A phenylalanine near the C-terminus of the target, an FCD domain-containing protein from Rhodobacterales, sits among aromatic and aliphatic side chains on a helical surface. A 91-residue minibinder lays its β-strands across this patch and also meets the target's N-terminal tail.

Target sequence: MKLPARPAEAFPPVRIAGGQVAEIVAALRDDIVQGAISPGEPLRQESLADRFGVSRMPIREAIRHLEVMGFVTVEDNKRARVAAVSLSDLTDIYEMRLVLEVLAMRSAMAHLTNAQIDAAARIQDRISGVDALEFGIRNQAFHMELYRPCARPRLLAQIDILFNAADRYLCMAKAAPGQREKSDREHLELLEACGRRDGDAAADCLRRHIGDALSSFQGQFAPEGY

Starting binder sequence: MTREEAHEAILSDLKKLIPDKDVSVDNISVDEEKNVAHFLISVNGEEHPFAGFAVVLSEDEDYYILAMIILDRKTDELYIYNGIKIPKEKQ

Here is the predicted structure of the unmutated complex.
């Protein structure tokens, strides 16, 4: 038996200037990341067109961009749906993240400037006090800022796709007190290693950070004392 | 949130999701400091095809706002349900 997707709540109409596809993409991305549109939920083009006050053409284009970005999937000529993953898919995604992000961090290290480290630190400062859904957006931005100096656009694009596909699951789980604090300490450890240009320390920190996040999430389904 | 509050909200939401099924929330455990609930779900007498946990994503003056993440233990599929409201105890 499959559990149903929860239908999105009705949204008030949103006016966007000039029918810009980029504005529609940003709004839907925010809805997906914030959980206003649930994983597995179908994206109904007519409803979205009404919501944004546009024709179906810019909606179809926006959905295609979201698919390329990893937020949306389309199966066998069916209606597009918000990406949903199995626990085994999420495990695969996080194992790929581990390999690719360590590669990106090591590659970035030789080109990393103090200004770039400071930019990532400012992103980390803005994580404090935000809700769980906003945390995910800023968490991804923090990591990508540190990797950006690697100047490998194909690698960075693949890392982004892996984040977009599954990271919201683990970020939502980190809403619990203490889990966010652990993540914050690990981010500060990573920044410190980057400040020393210690590539081995940064790689070790990333492996622990990503691996521990996966293990902690998997552990939520095997509680002690059952 | 208390175990009783979490149980009531989670069960009520599951009944809305699958109103044509006989569903129960079993073995619920709540860490009140972390506001995290862990539970198993029985459906039509089948014992625990699903396992889940719920977290408080946010709260406002009147409500805790929860999400729950459910694992289908047979297929490995994951489900997320957001927007579950628990009224806060008035003081």
């Amino acid at each position: 038996m499959k559990l149903p997707a929860r239908p999105a709540e009705a949204f008030p109409p949103v006016r966007i200037a000039g029918g810009q596809v980029a504005e529609i993409v940003a709004a839907l991305r925010d809805d997906i990341v914030q959980g206003a549109i649930s994983p597995g939920e179908p994206l109904r083009q007519e409803s979205l067109a009404d919501r944004f006050g546009v024709s179906r053409m810019p909606i179809r284009e926006a959905i295609r961009h979201l698919e390329v970005m990893g937020f949306v999937t389309v199966e066998d000529n069916k209606r597009a749906r918000v990406a949903a993953v199995s626990l085994s898919d999420l495990t695969d995604i996080y194992e790929m993240r581990l390999v690719l992000e360590v590669l990106a961090m090591r590659s970035a290290m030789a080109h990393l400037t103090n200004a770039q480290i400071d930019a990532a630190a400012r992103i980390q400062d803005r994580i404090s006090g935000v809700d769980a859904l906003e945390f995910g957006i800023r968490n991804q931005a923090f990591h990508m800022e540190l990797y950006r100096p690697c100047a490998r656009p194909r690698l960075l694009a693949q890392i982004d796709i892996l984040f977009n596909a599954a990271d919201r699951y683990l970020c939502m789980a980190k809403a619990a007190p203490g889990q966010r604090e652990k993540s914050d300490r690990e981010h500060l450890e990573l920044l410190e290693a980057c400040g020393r240009r210690d590539g081995d320390a940064a790689a070790d920190c990333l492996r622990r950070h990503i691996g521990d996040a996966l293990s902690s999430f998997q552990g939520q389904f095997a509680p002690e004392g059952y | 949130m208390t175990r009783e509050e979490a149980h009531e909200a989670i069960l009520s939401d599951l009944k809305k999701l699958i109103p044509d099924k006989d569903v129960s929330v079993d073995n619920i455990s709540v860490d009140e400091e972390k506001n995290v609930a862990h539970f198993l779900i029985s459906v039509n007498g089948e014992e625990h095809p699903f396992a889940g946990f719920a977290v408080v994503l946010s709260e406002d003056e009147d409500y805790y706002i929860l999400a729950m993440i459910i694992l289908d233990r047979k297929t490995d599929e994951l489900y997320i349900y957001n927007g579950i409201k628990i009224p806060k105890e008035k003081q």

All structures and binding effects described here are model predictions, not experimental findings.

## Variant 1: p.Ile69Leu

Binder Ile69, on strand 5, rests against target Phe217 and Phe221. The predicted consequence of p.Ile69Leu is greatly weakened binding relative to the starting design. Leucine keeps both partners and adds Met172, so the contacts do not explain the drop. One possibility is that it gives up isoleucine's strand-favoring β-branch without adding any bulk.

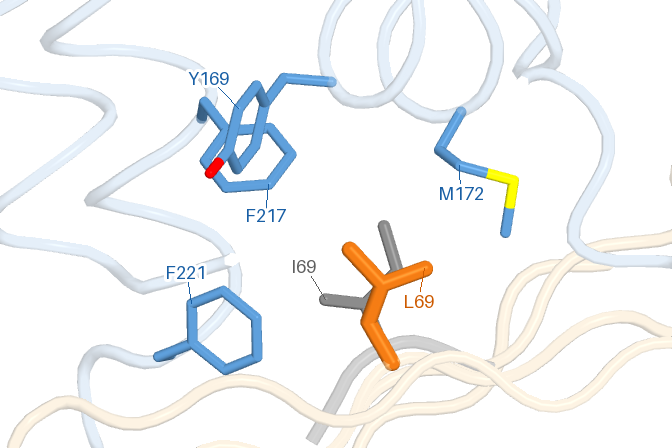
Binder p.Ile69Leu beside Tyr169, Met172, Phe217 and Phe221, with the old side chain gray, the new one orange and target residues blue. Only one of the repeated predictions is pictured each time, with dashes for its possible hydrogen bonds; the text goes by what most predictions agree on, which may be fewer bonds.

## Variant 2: p.Asn27Leu

Asn27, in a binder loop, only grazes target Tyr226. In the model, p.Asn27Leu strongly destabilizes the complex. Leucine finds no lasting partner on the target, and binder Tyr81 loses target Leu3. The loop may need a polar residue here to hold its shape.

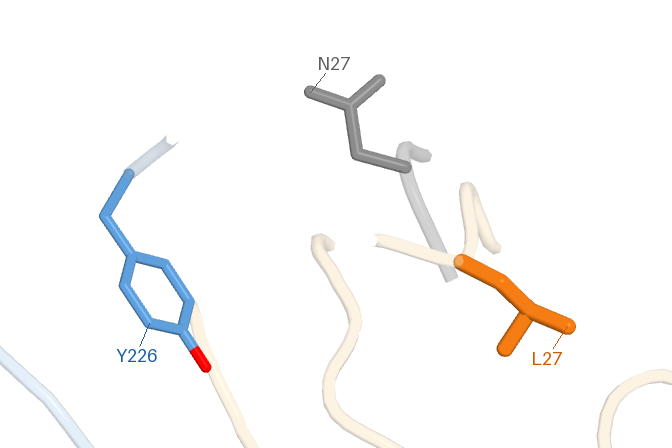
Binder p.Asn27Leu near target Tyr226.

## Variant 3: p.Tyr79Trp

Binder Tyr79, on strand 6, lies against target Leu3 and hydrogen-bonds to its backbone. The p.Tyr79Trp variant is predicted to bind less avidly than the best design so far. Tryptophan touches Lys2 and Leu3 but lacks the hydrogen bond, suggesting that a larger ring is a poor trade for a polar anchor on the tail.

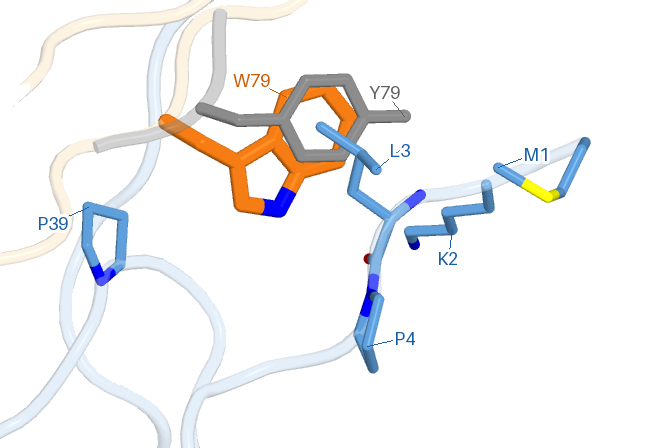
Binder p.Tyr79Trp with target Met1, Lys2, Leu3, Pro4 and Pro39.

## Variant 4: p.Leu17Tyr

On binder helix 1, Leu17 meets target Pro4 and Arg6. Set against the best design so far, p.Leu17Tyr shows essentially the same predicted binding and is not kept. Tyrosine retains Pro4 and exchanges Arg6 for Pro7, apparently an even trade.

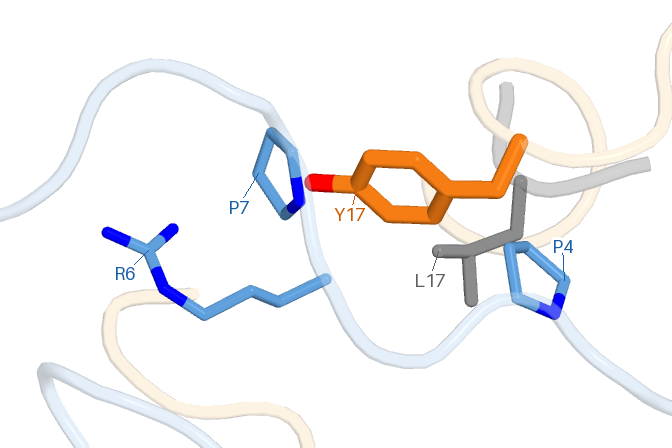
Binder p.Leu17Tyr with target Pro4, Arg6 and Pro7.

## Variant 5: p.Leu71Phe

Leu71, on binder strand 5, nestles against target Leu87 and Phe221. The computed consequence of p.Leu71Phe is much weaker binding. The ring keeps both partners, but the binder loses its Leu40–Tyr226, Phe53–Ala173 and Leu78–Phe217 contacts with the target. The extra bulk probably disturbs the neighboring packing.

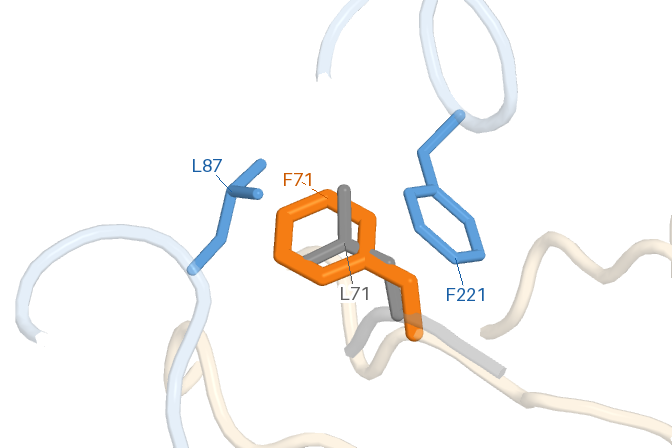
Binder p.Leu71Phe with target Leu87 and Phe221.

## Variant 6: p.Leu78Met

From strand 6, binder Leu78 reaches target Ser86, Leu87, Tyr169, Phe217 and Phe221. The p.Leu78Met mutation is predicted to destabilize the complex. Methionine keeps these partners and adds packing and a backbone hydrogen bond with Val85, while binder Leu40, Phe53 and Ile80 each lose a contact. Its flexible chain may brace this hydrophobic cluster less well than leucine does.

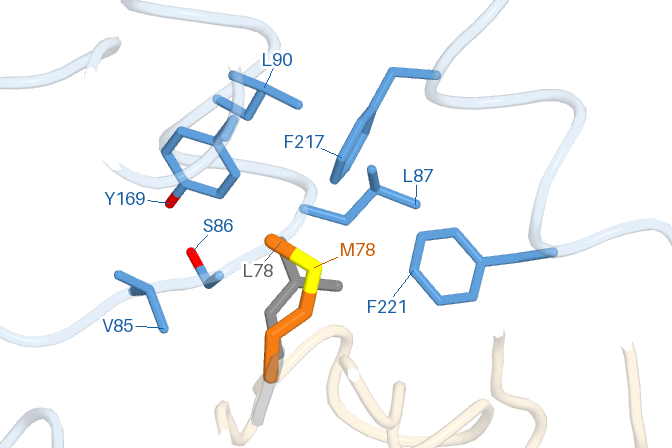
Binder p.Leu78Met among target Val85, Ser86, Leu87, Leu90, Tyr169, Phe217 and Phe221.

## Variant 7: p.Ile69Phe

Binder Ile69 contacts target Phe217 and Phe221 from strand 5. The p.Ile69Phe variant is expected to bind more avidly and becomes the best design so far. The ring keeps both phenylalanines and extends to Tyr169, Met172 and Ala173, while binder Leu78 gives up Tyr169 and gains a backbone hydrogen bond with target Val85. Phenylalanine seems to fill a hydrophobic space between target helices that neither isoleucine nor leucine spans.

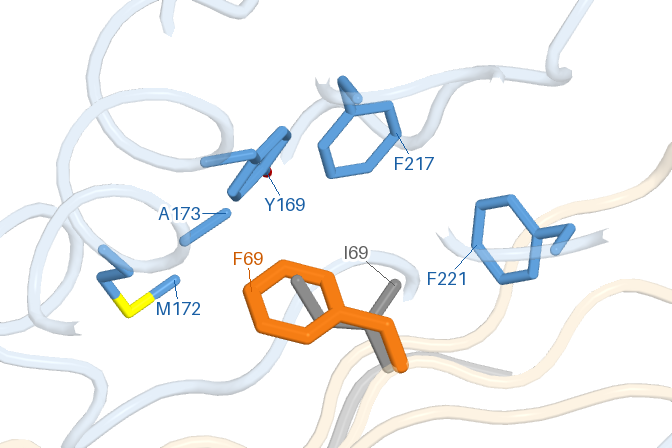
Binder p.Ile69Phe among target Tyr169, Met172, Ala173, Phe217 and Phe221.

## Variant 8: p.Phe53Trp

Binder Phe53, on strand 4, sits against target Ala173, Phe217, Gln220 and Phe221. Compared with the best design so far, now carrying Phe69, p.Phe53Trp has far inferior predicted binding. Tryptophan touches the same residues, but binder Phe69 loses Ala173, so the larger indole may crowd its neighbor.

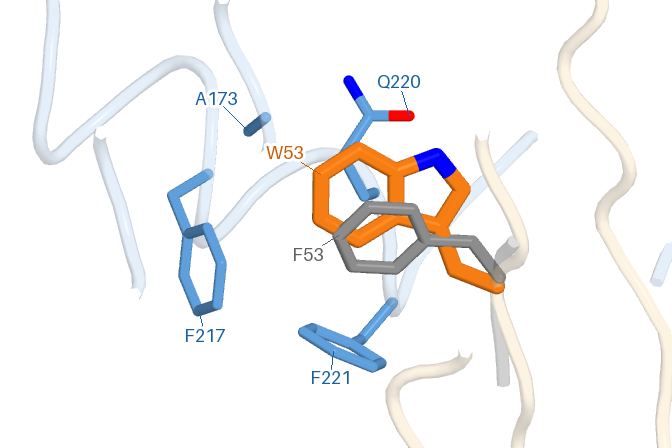
Binder p.Phe53Trp with target Ala173, Phe217, Gln220 and Phe221.

## Variant 9: p.Lys34Glu

Lys34, in a binder loop, makes only glancing contact with target Ala176 and Pro177. The predicted consequence of p.Lys34Glu is strengthened binding, and the mutation joins Phe69 in the best design so far. Glutamate settles against both residues and hydrogen-bonds to the Gly178 backbone, while binder His38 gains target Tyr226. A carboxylate can accept a hydrogen bond from a backbone amide, which lysine's side chain cannot, and this plausibly secures the loop.

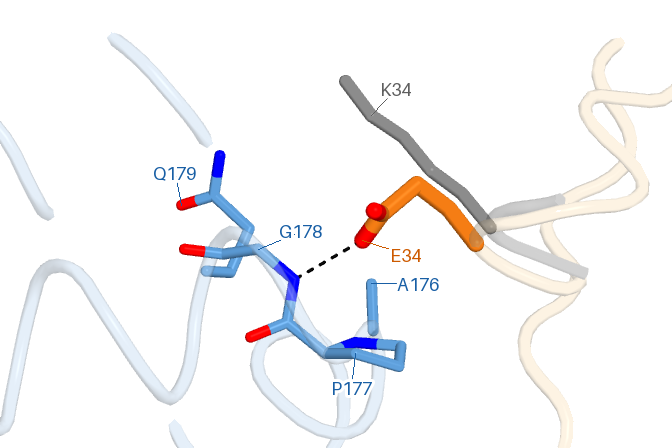
Binder p.Lys34Glu with target Ala176, Pro177, Gly178 and Gln179.

## Variant 10: p.Glu33Ile

Next door in the binder loop, Glu33 just brushes target Pro177. The modelled outcome of p.Glu33Ile is a much less stable complex. Isoleucine makes no persistent target contact, Glu34 loses its bond to Gly178, and binder Phe53 leaves Ala173 and Phe217. A hydrophobic, β-branched residue may distort the loop that positions Glu34.

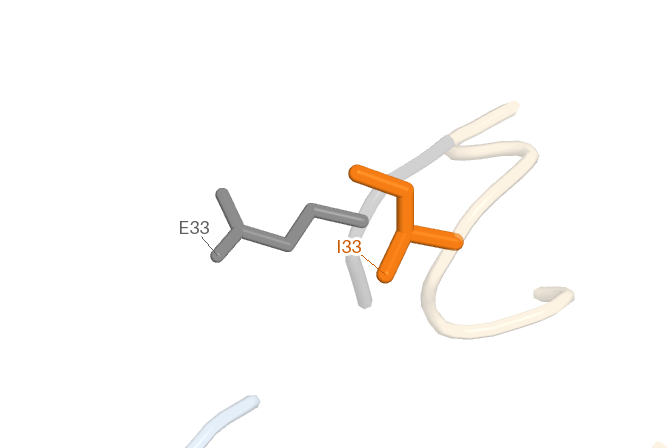
Binder p.Glu33Ile, with no target residue close enough to be drawn.

## Variant 11: p.His38Met

Binder His38, on strand 3, hydrogen-bonds to target Gln220 and lies against it, Pro223 and Tyr226. The p.His38Met variant is predicted to bind far less avidly than the best design so far. No reliable binding arrangement emerges, so new contacts cannot be assigned. Losing the polar imidazole ring is a plausible cause.

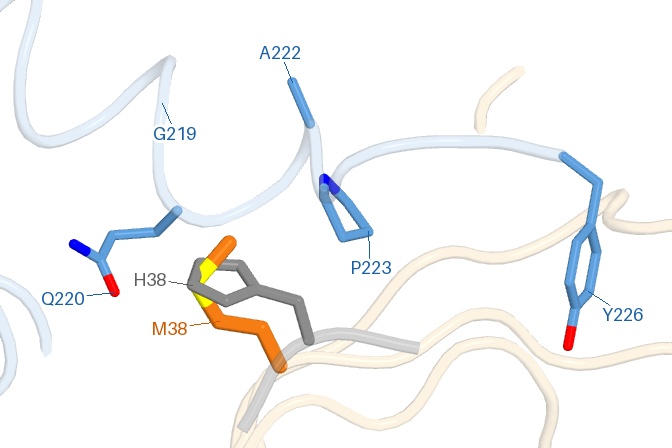
Binder p.His38Met with target Gly219, Gln220, Ala222, Pro223 and Tyr226.

## Variant 12: p.Phe50Leu

Phe50, on binder strand 4, supports target Met1 and Leu3. Against the best design so far, p.Phe50Leu is far inferior in predicted binding. Leucine still touches both, but the binder shifts on the target and loses its Ile18–Pro4, Glu34–Gly178 and Leu40–Tyr226 contacts. A broad aromatic face may be needed to seat the tail.

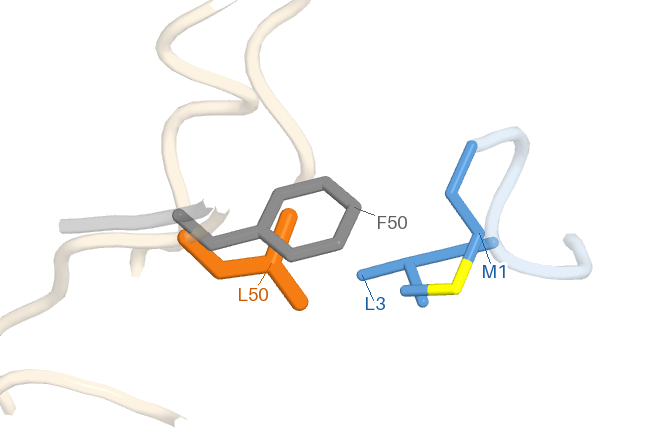
Binder p.Phe50Leu with target Met1 and Leu3.

## Variant 13: p.Val56Ile

Binder Val56, on strand 4, scarcely reaches target Ala175. The expected consequence of p.Val56Ile is preserved binding, and valine stays. Isoleucine is just as marginal a contact, so its extra carbon appears to offer the target nothing.

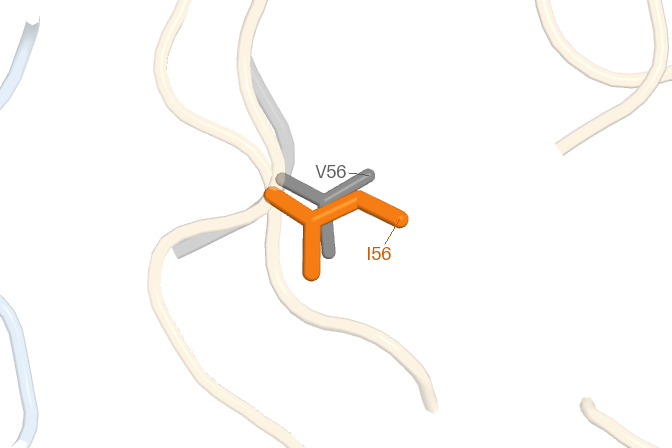
Binder p.Val56Ile, with no target residue near enough to be shown.

## Variant 14: p.Leu40Lys

On binder strand 3, Leu40 leans on target Tyr226. In the prediction, p.Leu40Lys severely destabilizes the complex. Lysine holds no steady contact, binder His38 also loses Tyr226, and the Glu34–Gly178 bond disappears. A new bond from binder Arg73 to the target's Phe221 backbone does not compensate. The tyrosine ring probably needs a nonpolar surface to rest on.

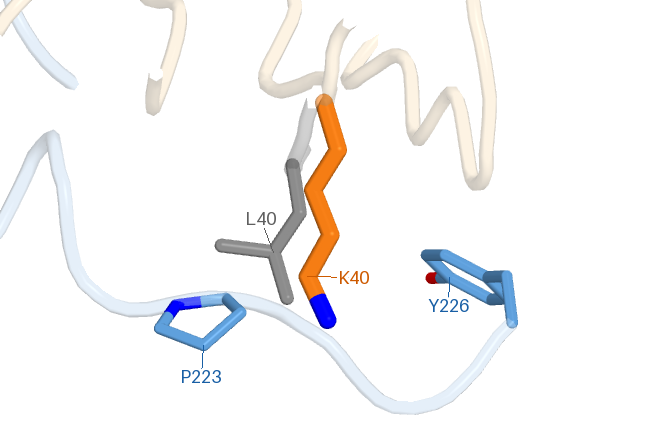
Binder p.Leu40Lys with target Pro223 and Tyr226.

## Variant 15: p.Leu71Tyr

Binder Leu71 contacts target Leu87 and Phe221 from strand 5. The p.Leu71Tyr variant is expected to bind much less avidly than the best design so far, and the model cannot place it on the target with confidence. Together with p.Leu71Phe, this suggests too little room for a ring, and burying a hydroxyl could add to the cost.

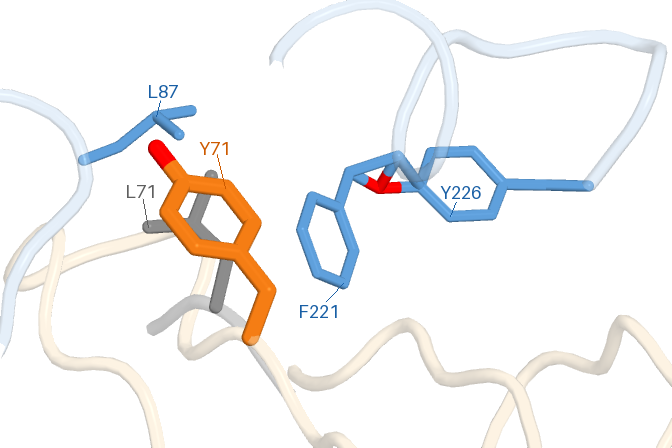
Binder p.Leu71Tyr with target Leu87, Phe221 and Tyr226.

## Variant 16: p.Tyr81Glu

Binder Tyr81, on strand 6, hydrogen-bonds to the backbone of target Pro4 and lies along Arg6. Set beside the best design so far, p.Tyr81Glu has inferior predicted binding. Glutamate forms no stable contact despite the nearby arginine, and binder Lys21 and Tyr79 lose target Met1 and Lys2, respectively. The tail appears to gain more from tyrosine's ring and hydroxyl than from a negative charge.

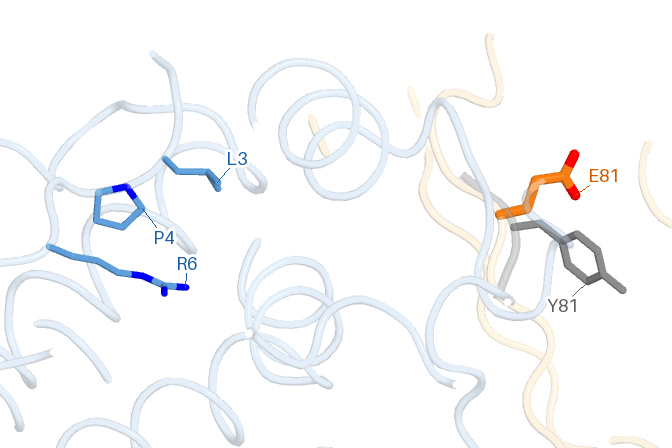
Binder p.Tyr81Glu with target Leu3, Pro4 and Arg6.

## Variant 17: p.Phe50Tyr

Binder Phe50 presents its ring to target Met1 and Leu3. The predicted consequence of p.Phe50Tyr is essentially unchanged binding, and phenylalanine stays. Tyrosine keeps both contacts and adds a hydrogen bond to the Met1 backbone, with no evident benefit. Alongside p.Phe50Leu, this points to the ring as the feature that matters.

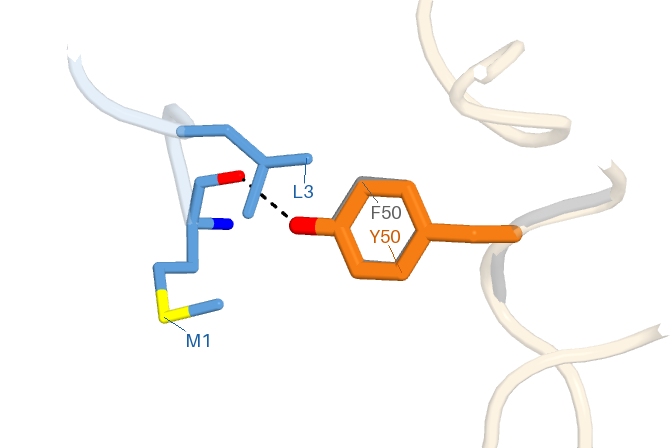
Binder p.Phe50Tyr with target Met1 and Leu3.

## Variant 18: p.Phe69Ile

Binder Phe69 spans target Tyr169, Met172, Ala173, Phe217 and Phe221, and p.Phe69Ile restores the starting residue with Glu34 now present. The computed outcome is a greatly destabilized complex. Isoleucine retains only Met172 and Phe221, and binder Phe53 loses Ala173. The ring's reach seems to matter with either lysine or glutamate at position 34.

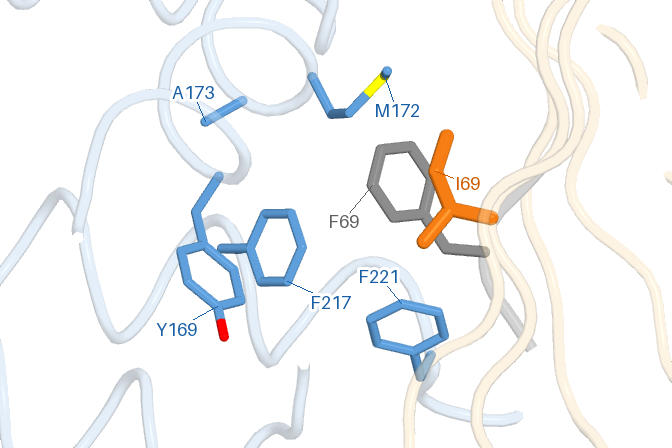
Binder p.Phe69Ile among target Tyr169, Met172, Ala173, Phe217 and Phe221.

## What the target wants

The best design overall carries p.Lys34Glu and p.Ile69Phe. It is predicted to bind better than the starting design, and its interface is modelled with confidence.

Final binder sequence: MTREEAHEAILSDLKKLIPDKDVSVDNISVDEEENVAHFLISVNGEEHPFAGFAVVLSEDEDYYILAMFILDRKTDELYIYNGIKIPKEKQ

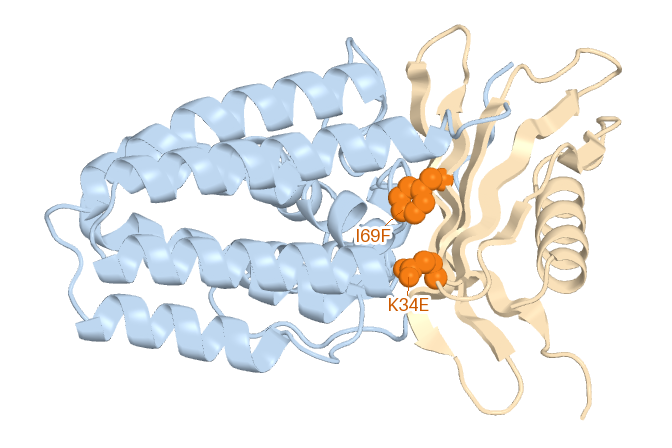
The final complex, with the target pale blue, the binder pale orange and side chains that differ from the start as orange spheres.

The predictions favor a closely fitted hydrophobic center around target Phe217 and Phe221. Binder position 69 prefers phenylalanine, which also reaches target Tyr169, Met172 and Ala173. Its neighbors do best as they began, with Phe53, Leu71 and Leu78. Tryptophan at 53, a ring at 71 and methionine at 78 all lower predicted binding, even where the side chain keeps its contacts.

At the rim, the models favor binder Glu34 for the target's Gly178 backbone, His38 for Gln220 and a nonpolar Leu40 for Tyr226. Along the target's N-terminal tail, they favor phenylalanine or tyrosine at binder position 50 and hydrogen-bonding tyrosines at 79 and 81. Positions 17 and 56 tolerate the mutations tried, without gain.

The predictions argue against replacing the polar binder loop residues Asn27 and Glu33 with hydrophobic ones, although both hardly touch the target, and against putting lysine at 40 or glutamate at 81.